Mutating a minibinder against a DUF1059 domain protein

The target is a DUF1059 domain-containing protein from Planctomycetota, and the sequence used may be just one domain of it. The site spans several strands, with neighboring helices and loops.

Target sequence: MSKEQKLIYSAYCKDCDKDISSSVDSDEALTPALEHSKKHGHELVFGMPVHWIDDPKDEEMPEHVAFCKVCRKNIAKSTNKDAVLMKAMKHCENTKHDLAYGVVVKID

Starting binder, 82 residues: SRRYFVVFESPDGKIKVRREGNRLIVTSEDGAVTLIIEFKGDFLYIRLVLTKPLDDEVEEEVRRMLAAVGESLSLLPAPPAQ

Co-folded model of the target and the binder:
Amino acid sequence: MSKEQKLIYSAYCKDCDKDISSSVDSDEALTPALEHSKKHGHELVFGMPVHWIDDPKDEEMPEHVAFCKVCRKNIAKSTNKDAVLMKAMKHCENTKHDLAYGVVVKID
Amino acid sequence: SRRYFVVFESPDGKIKVRREGNRLIVTSEDGAVTLIIEFKGDFLYIRLVLTKPLDDEVEEEVRRMLAAVGESLSLLPAPPAQ
């Protein structure tokens, strides 16, 4: 038996000091909070769940990532930004897919 | 175990990411929308800071920037079999 892990998004109003909404879907959590902010000019804090990347090996962690939104996979990872961008450009030329570029941040 | 998070930037530089102490600051190209991101446990807390009223154009930018941050969470490692 398996169960999907669910992520909970939340929106909090700093000025009201209260939770406005929460949902497994980020747009559903955002919509009531953005309407609240539009009406009152209040400041929001949005809570977003994180999938932590663990690396059990003591290997050099890549600092740069290119992710293909269509293939839904990393197409390049390296400590060398230019190498990542070069592979990303080649993938884009070959496929016309939408790409995202990311920076890997270590969290203690 | 080490913990890492991927913050996506647009390759064309339209969304800028910088680190300020224990925060990540994500700013739209025109500066209208800034996200101040802090990590606590298994969550990001993202403070939205606007220099313009929250009209439809700014709202779309906020949604786009939050979606870009959330795409780091679409890197789905296969969970260990148990």

All structures and binding effects here come from computation, and none has been tested by experiment. Each variant puts mutations into the best binder so far, the incumbent, and is compared with it. The first incumbent is the starting binder, which the model cannot place on the target with confidence.

The first variant combines L44D, R47N and L75G, and it scores below the start. Positions 44 and 47 lie in the binder's fifth strand and 75 in its helix. Neither design docks convincingly, so contacts cannot explain the difference.

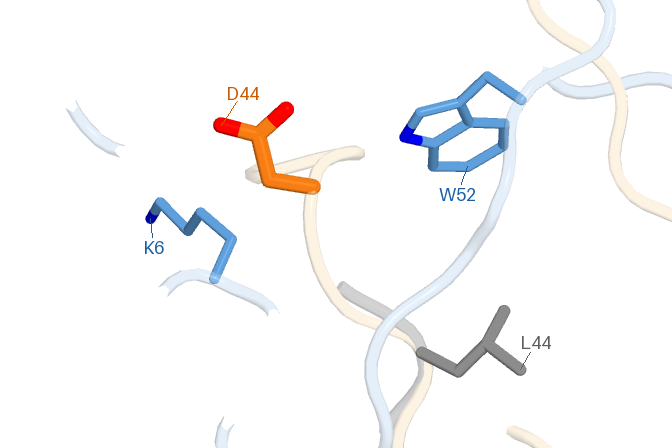
L44D near target K6 and W52, with the old binder laid onto the new pose, the old side chain gray, the new one orange and target residues blue. Here and below, any dashes link polar atoms that lie close in one sampled model; the discussion ignores those that don't recur across predictions.

F43M, also in the fifth strand, is expected to help. The binder now takes a defined position, with M43 against target L7, G47, M48 and P49. Methionine is nonpolar but flexible, and may fit this shallow-looking stretch of glycine and proline better than a rigid ring. This variant becomes the incumbent.

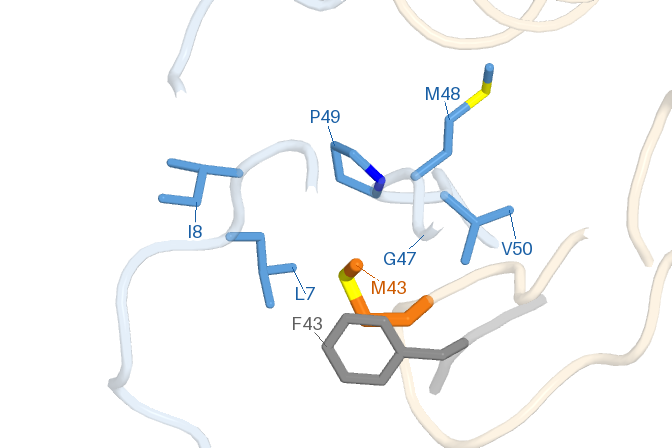
F43M with target L7, I8 and G47 through V50.

With F39D and Y45R, predicted affinity falls. In the incumbent, F39 of the fourth strand rests against target W52 and I107, while Y45 of the fifth covers target V45 and G47. The variant has no reliable placement. Both mutations bring charge to largely nonpolar surfaces, a plausible cause, though their effects cannot be separated.

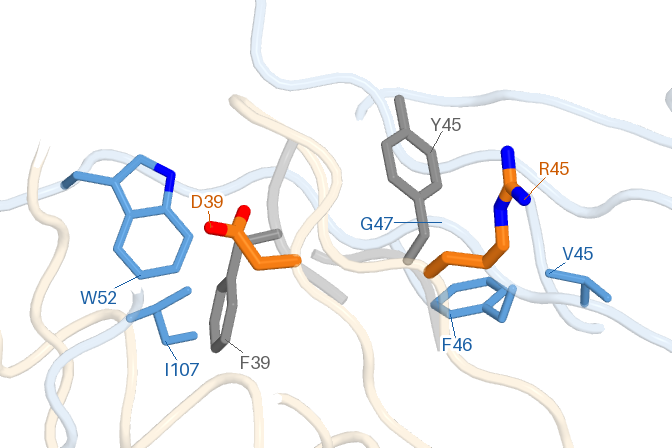
Y45R and F39D with target V45, F46, G47, W52 and I107.

L44V with L66F is disfavored by the calculation. Binder L44 pairs its backbone with target M48 and lays its side chain against target M48 and V50. From the helix, binder L66 meets target L30 and F46. Both replacements are still hydrophobic, yet the docking becomes uncertain, which suggests that shape matters too.

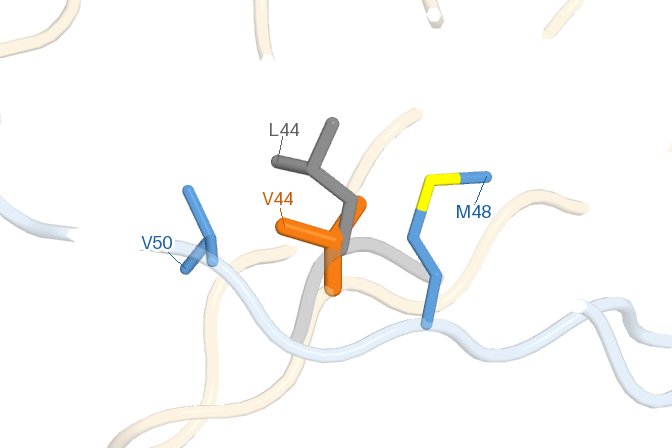
L44V with target M48 and V50.

L66F alone also gives a predicted loss. The ring still reaches target L30 and F46, but binder I46 loses contact with target F46, and binder L48 loses its backbone hydrogen bond to target L44. The extra bulk may pry the fifth strand away, despite new contacts from the first strand. Since the pose survives here, its loss in the previous variant probably involves L44V.

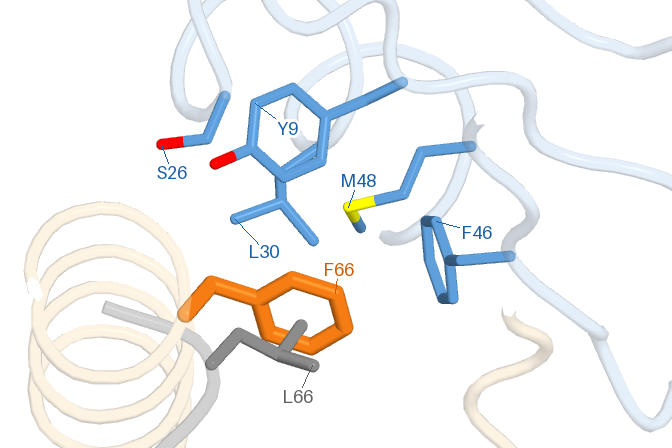
L66F with target Y9, S26, L30, F46 and M48.

The helix mutations R63D and L75K are expected to hurt. Binder R63 forms a salt bridge with target D27, hydrogen-bonds to target T31 and lies along target L30 and L34. Binder L75 touches target K69. The variant cannot be docked with confidence, perhaps because each mutation sets a charge beside a like one, aspartate near aspartate and lysine near lysine.

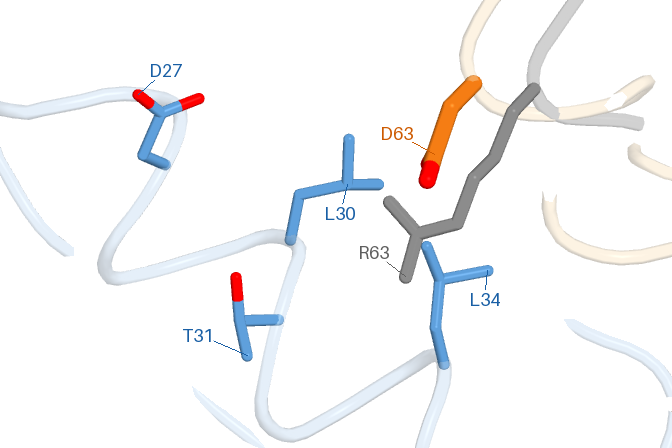
R63D with target D27, L30, T31 and L34.

D42I with E59V scores below the incumbent. Binder D42, in the loop before the fifth strand, bonds to the backbone of target V50 and hydrogen-bonds to target W52. Binder E59, on the helix, touches target L34 and forms a salt bridge with target K38. Nonpolar side chains cannot supply that bridge or a side-chain hydrogen bond, which may be why the placement becomes unreliable.

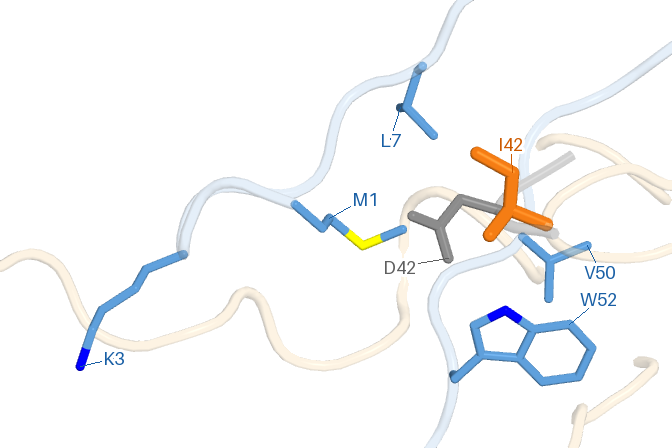
D42I with target M1, K3, L7, V50 and W52.

Predicted affinity rises with F8T, G70K and P80L together. Binder F8, in a loop, lies against target F67 and A100 through G102, whereas T8 only grazes target Y101 and G102. In the helix, G70 hardly reaches target M48, but K70 rests on it and hydrogen-bonds to target S26. L80 brushes target N74 and K77, where proline had no lasting contact. The added reach at 70 is an attractive explanation, but nothing isolates it. All three mutations carry forward.

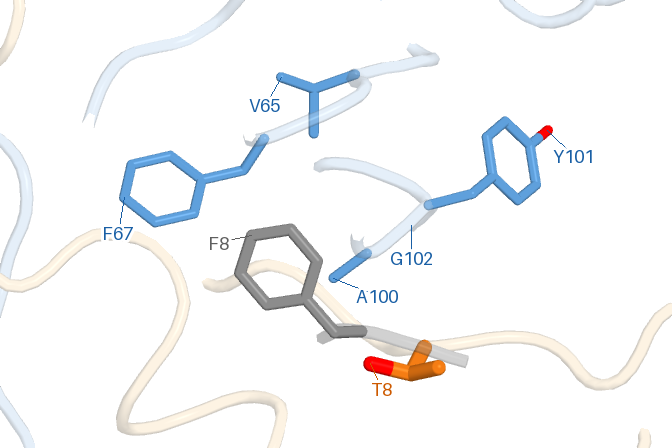
F8T with target V65, F67, A100, Y101 and G102.

A78E leaves predicted affinity about the same. Neither side chain at this late helix position keeps a contact with the target, so in this pose the new charge has no evident partner. The incumbent stays.

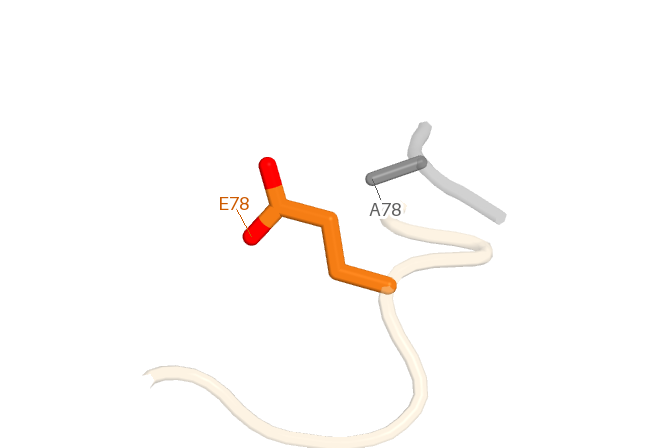
A78E, with no target residue close enough to be drawn.

Y4F, in the first strand, scores level with the incumbent. Binder Y4 hydrogen-bonds to the backbone of target D58 and lies against target M61, V104 and K106. F4 gives these up and pairs its backbone with target V105. The exchange appears to be even, and it is not kept.

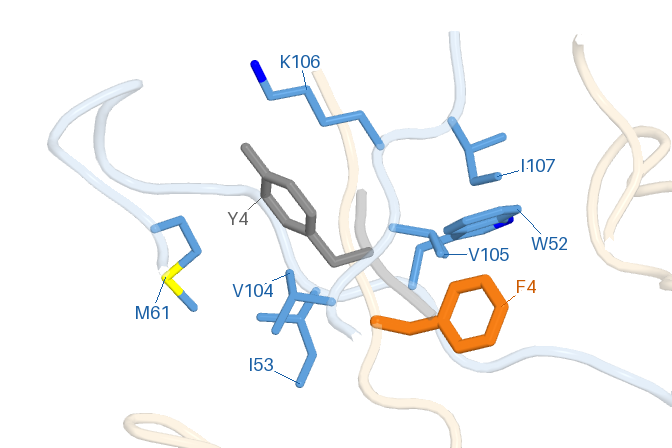
Y4F with target W52, I53, M61 and V104 through I107.

Q82M makes no appreciable difference to the prediction. The binder's terminal residue has no persistent target contact as either glutamine or methionine. Elsewhere, binder R19 loses a hydrogen bond to the backbone of target K106, at little apparent cost. The mutation is set aside.

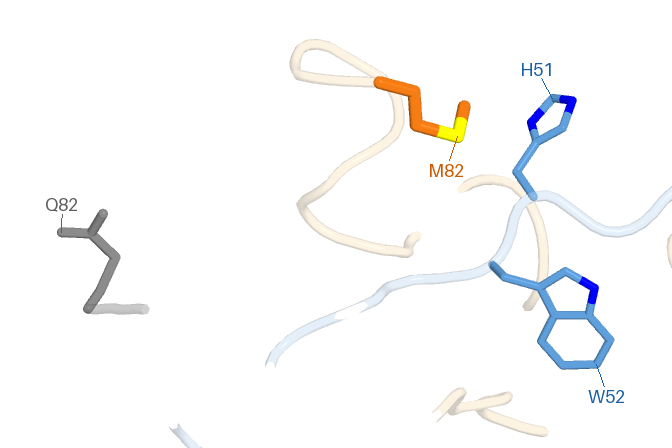
Q82M near target H51 and W52, with the old binder laid onto the new pose.

The loop mutations E9S and D42E are neutral in the calculation. Binder E9 leans on target Y101, while S9 makes a backbone hydrogen bond with it instead. E42 keeps the backbone bond to target V50 but drops the hydrogen bond to target W52, so that bond seems dispensable, at least in this pairing. Neither mutation is retained.

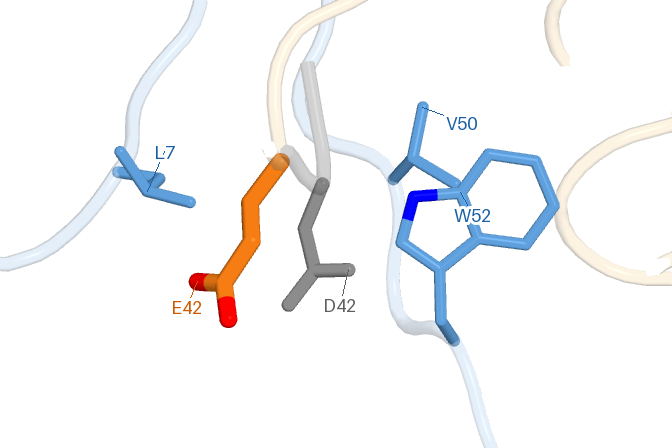
D42E with target L7, V50 and W52.

R63K with P79V is favored by the calculation. Binder K63 keeps the positive charge and the contact with target L34, but lets go of target L30 and T31. Near the end of the helix, V79 meets target F67 and makes a backbone hydrogen bond to target N74, where proline had no stable contact. Valine has the backbone NH that proline lacks, which may contribute, though the credit belongs to the pair. The first strand also seems to slide by one residue, as binder R2 takes over from R3 in touching target W52 and pairing with target I107. This is the new incumbent.

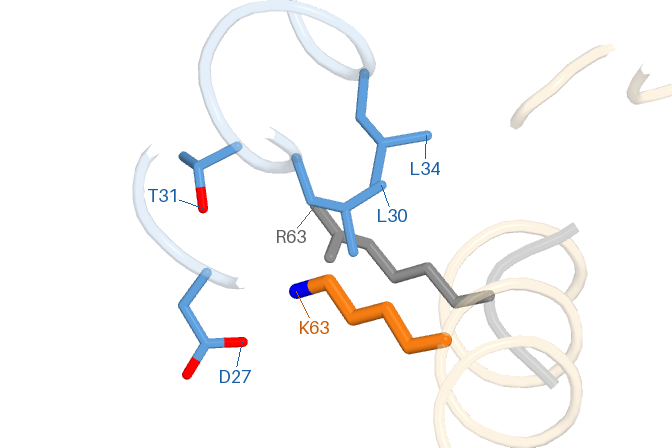
R63K with target D27, L30, T31 and L34.

Y4F, tried again on this background, yields a predicted gain. Binder Y4 now already pairs with the backbone of target V105. F4 keeps that bond and adds side-chain contact with target W52 and I107, while binder F5 and L80 gain contact with target V104. The shifted strand presumably aims position 4 at a nonpolar patch, where a ring without a hydroxyl sits more easily. That would explain why the same mutation was neutral earlier. It is carried forward.

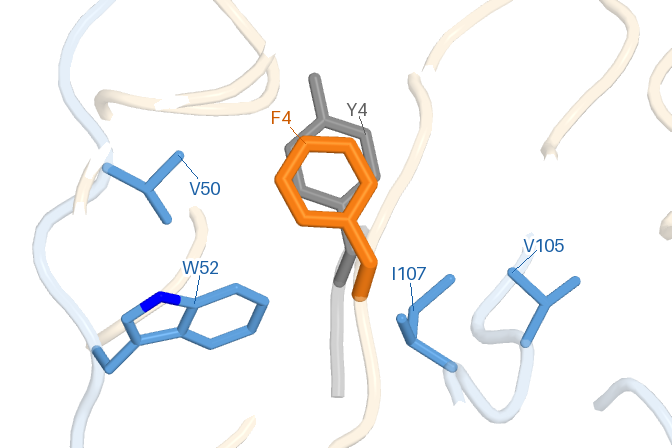
Y4F with target V50, W52, V105 and I107.

F39V, M43I and R47V together lower predicted affinity. Binder V39 still touches target W52 and I107, but I43 keeps only target G47, losing target M48 and P49. V47 touches target E43 and V45, escaping the arginine's closeness to target K14 but forfeiting its salt bridge with target E43. Binder L44 and Y45 also lose contacts. These branched side chains favor strands, but may be too short to maintain the fit.

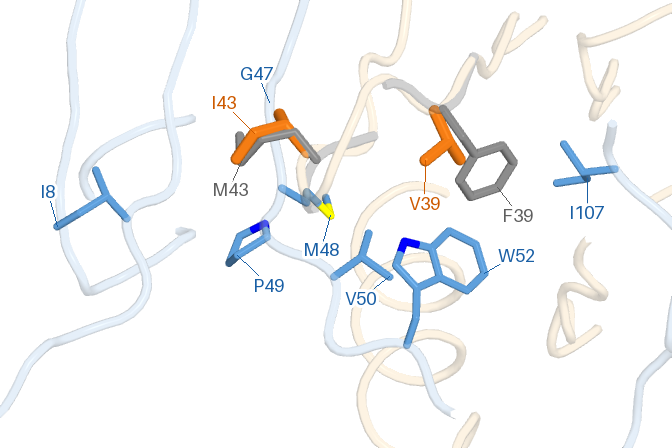
M43I and F39V with target I8, G47 through V50, W52 and I107.

With V7I, the score holds roughly steady. Binder V7, in the first strand, skims target A100, Y101 and G102, and isoleucine settles against target A100. The extra carbon seems to add little, and valine stays.

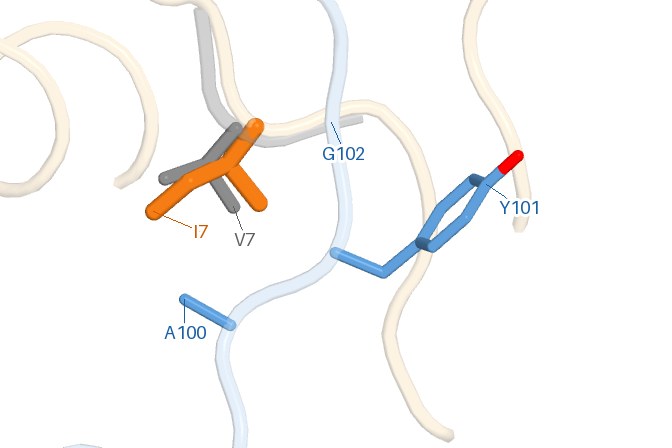
V7I with target A100, Y101 and G102.

F4L with F5I brings a large predicted loss. In the incumbent, F4 meets target W52 and I107, and F5 covers target G102 through V104. In the variant, L4 moves to target K106, while I5 takes over the backbone bond to target V105 and the contact with target I107. Binder L24 and L76 lose target I107 and W52, respectively. The strand appears to slip out of register, suggesting that one or both rings hold it in place.

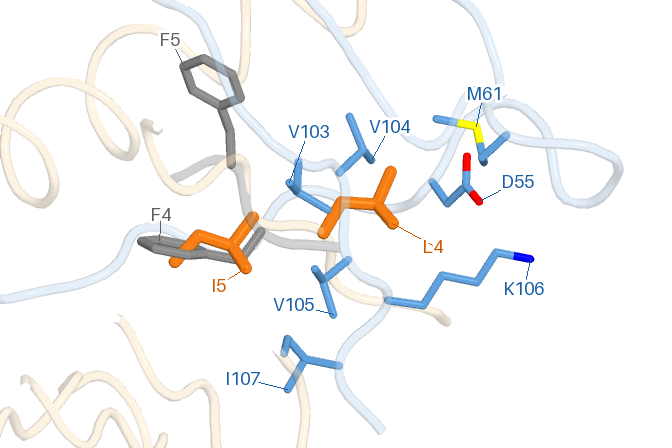
F4L and F5I with target D55, M61 and V103 through I107.

L44F with A78V scores far below the incumbent. Binder F44 keeps the backbone bond to target M48 but loses leucine's side-chain contacts with target M48 and V50. Position 78, which in this incumbent touches target F67, does so as valine too, while binder L80 loses target I53. Position 44 is the likelier culprit, and its poor showing as aspartate, valine and phenylalanine would fit a preference for leucine's shape, though none was tried alone.

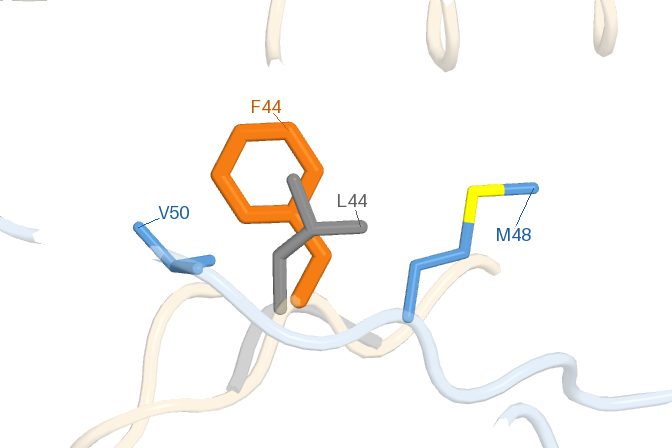
L44F with target M48 and V50.

Predicted affinity falls sharply with F5H and G41D. The more polar H5 makes only glancing contact with target V104, in place of phenylalanine's coverage of target G102 through V104. Binder G41, in a loop, makes a backbone hydrogen bond to target W52, and D41 loses it, possibly because the turn needs glycine's flexibility. Binder F4, L44 and L48 lose contacts as well, so both strands are disturbed, and either mutation could be responsible.

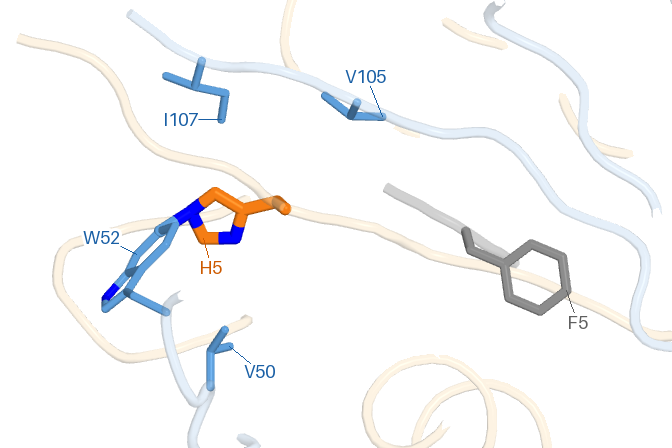
F5H near target V50, W52, V105 and I107, with the old binder laid onto the new pose.

The best design overall carries Y4F, F8T, F43M, R63K, G70K, P79V and P80L. It scores far above the start, and its interface is predicted with confidence.

Final binder: SRRFFVVTESPDGKIKVRREGNRLIVTSEDGAVTLIIEFKGDMLYIRLVLTKPLDDEVEEEVKRMLAAVKESLSLLPAVLAQ

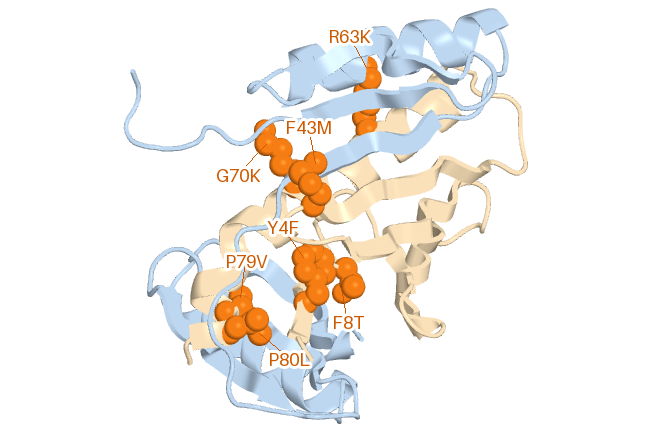
The whole final complex, with the target pale blue, the binder pale orange and side chains that differ from the start as orange spheres.

The predictions favor a binder that pairs its backbone with two stretches of the target. Binder residues 2 to 9 run along target I107 to Y101, and residues 42 to 48 along target V50 to L44. On the first stretch, phenylalanine is favored at 4, where it joins binder F39 on target W52 and I107, and apparently at 5, over target G102 to V104. On the second, the favored set is flexible methionine at 43, leucine at 44 against target M48 and V50, tyrosine at 45 and arginine at 47 near target E43, with glycine at 41 leading in. Of these, only positions 4 and 43 are supported by single mutations.

On the helix, the calculations prefer leucine to phenylalanine at 66, beside target F46. The best model also has glutamate at 59 for target K38, a long positive side chain at 63 along target L34, lysine at 70 for target S26, and nonpolar residues at 75, 79 and 80 against target F67, I53 and V104. The changes to avoid, by these predictions, are charges on the nonpolar patches, like charges brought together, smaller or more polar replacements for the first strand's rings, and hydrophobic swaps whose shape disturbs the strand pairing.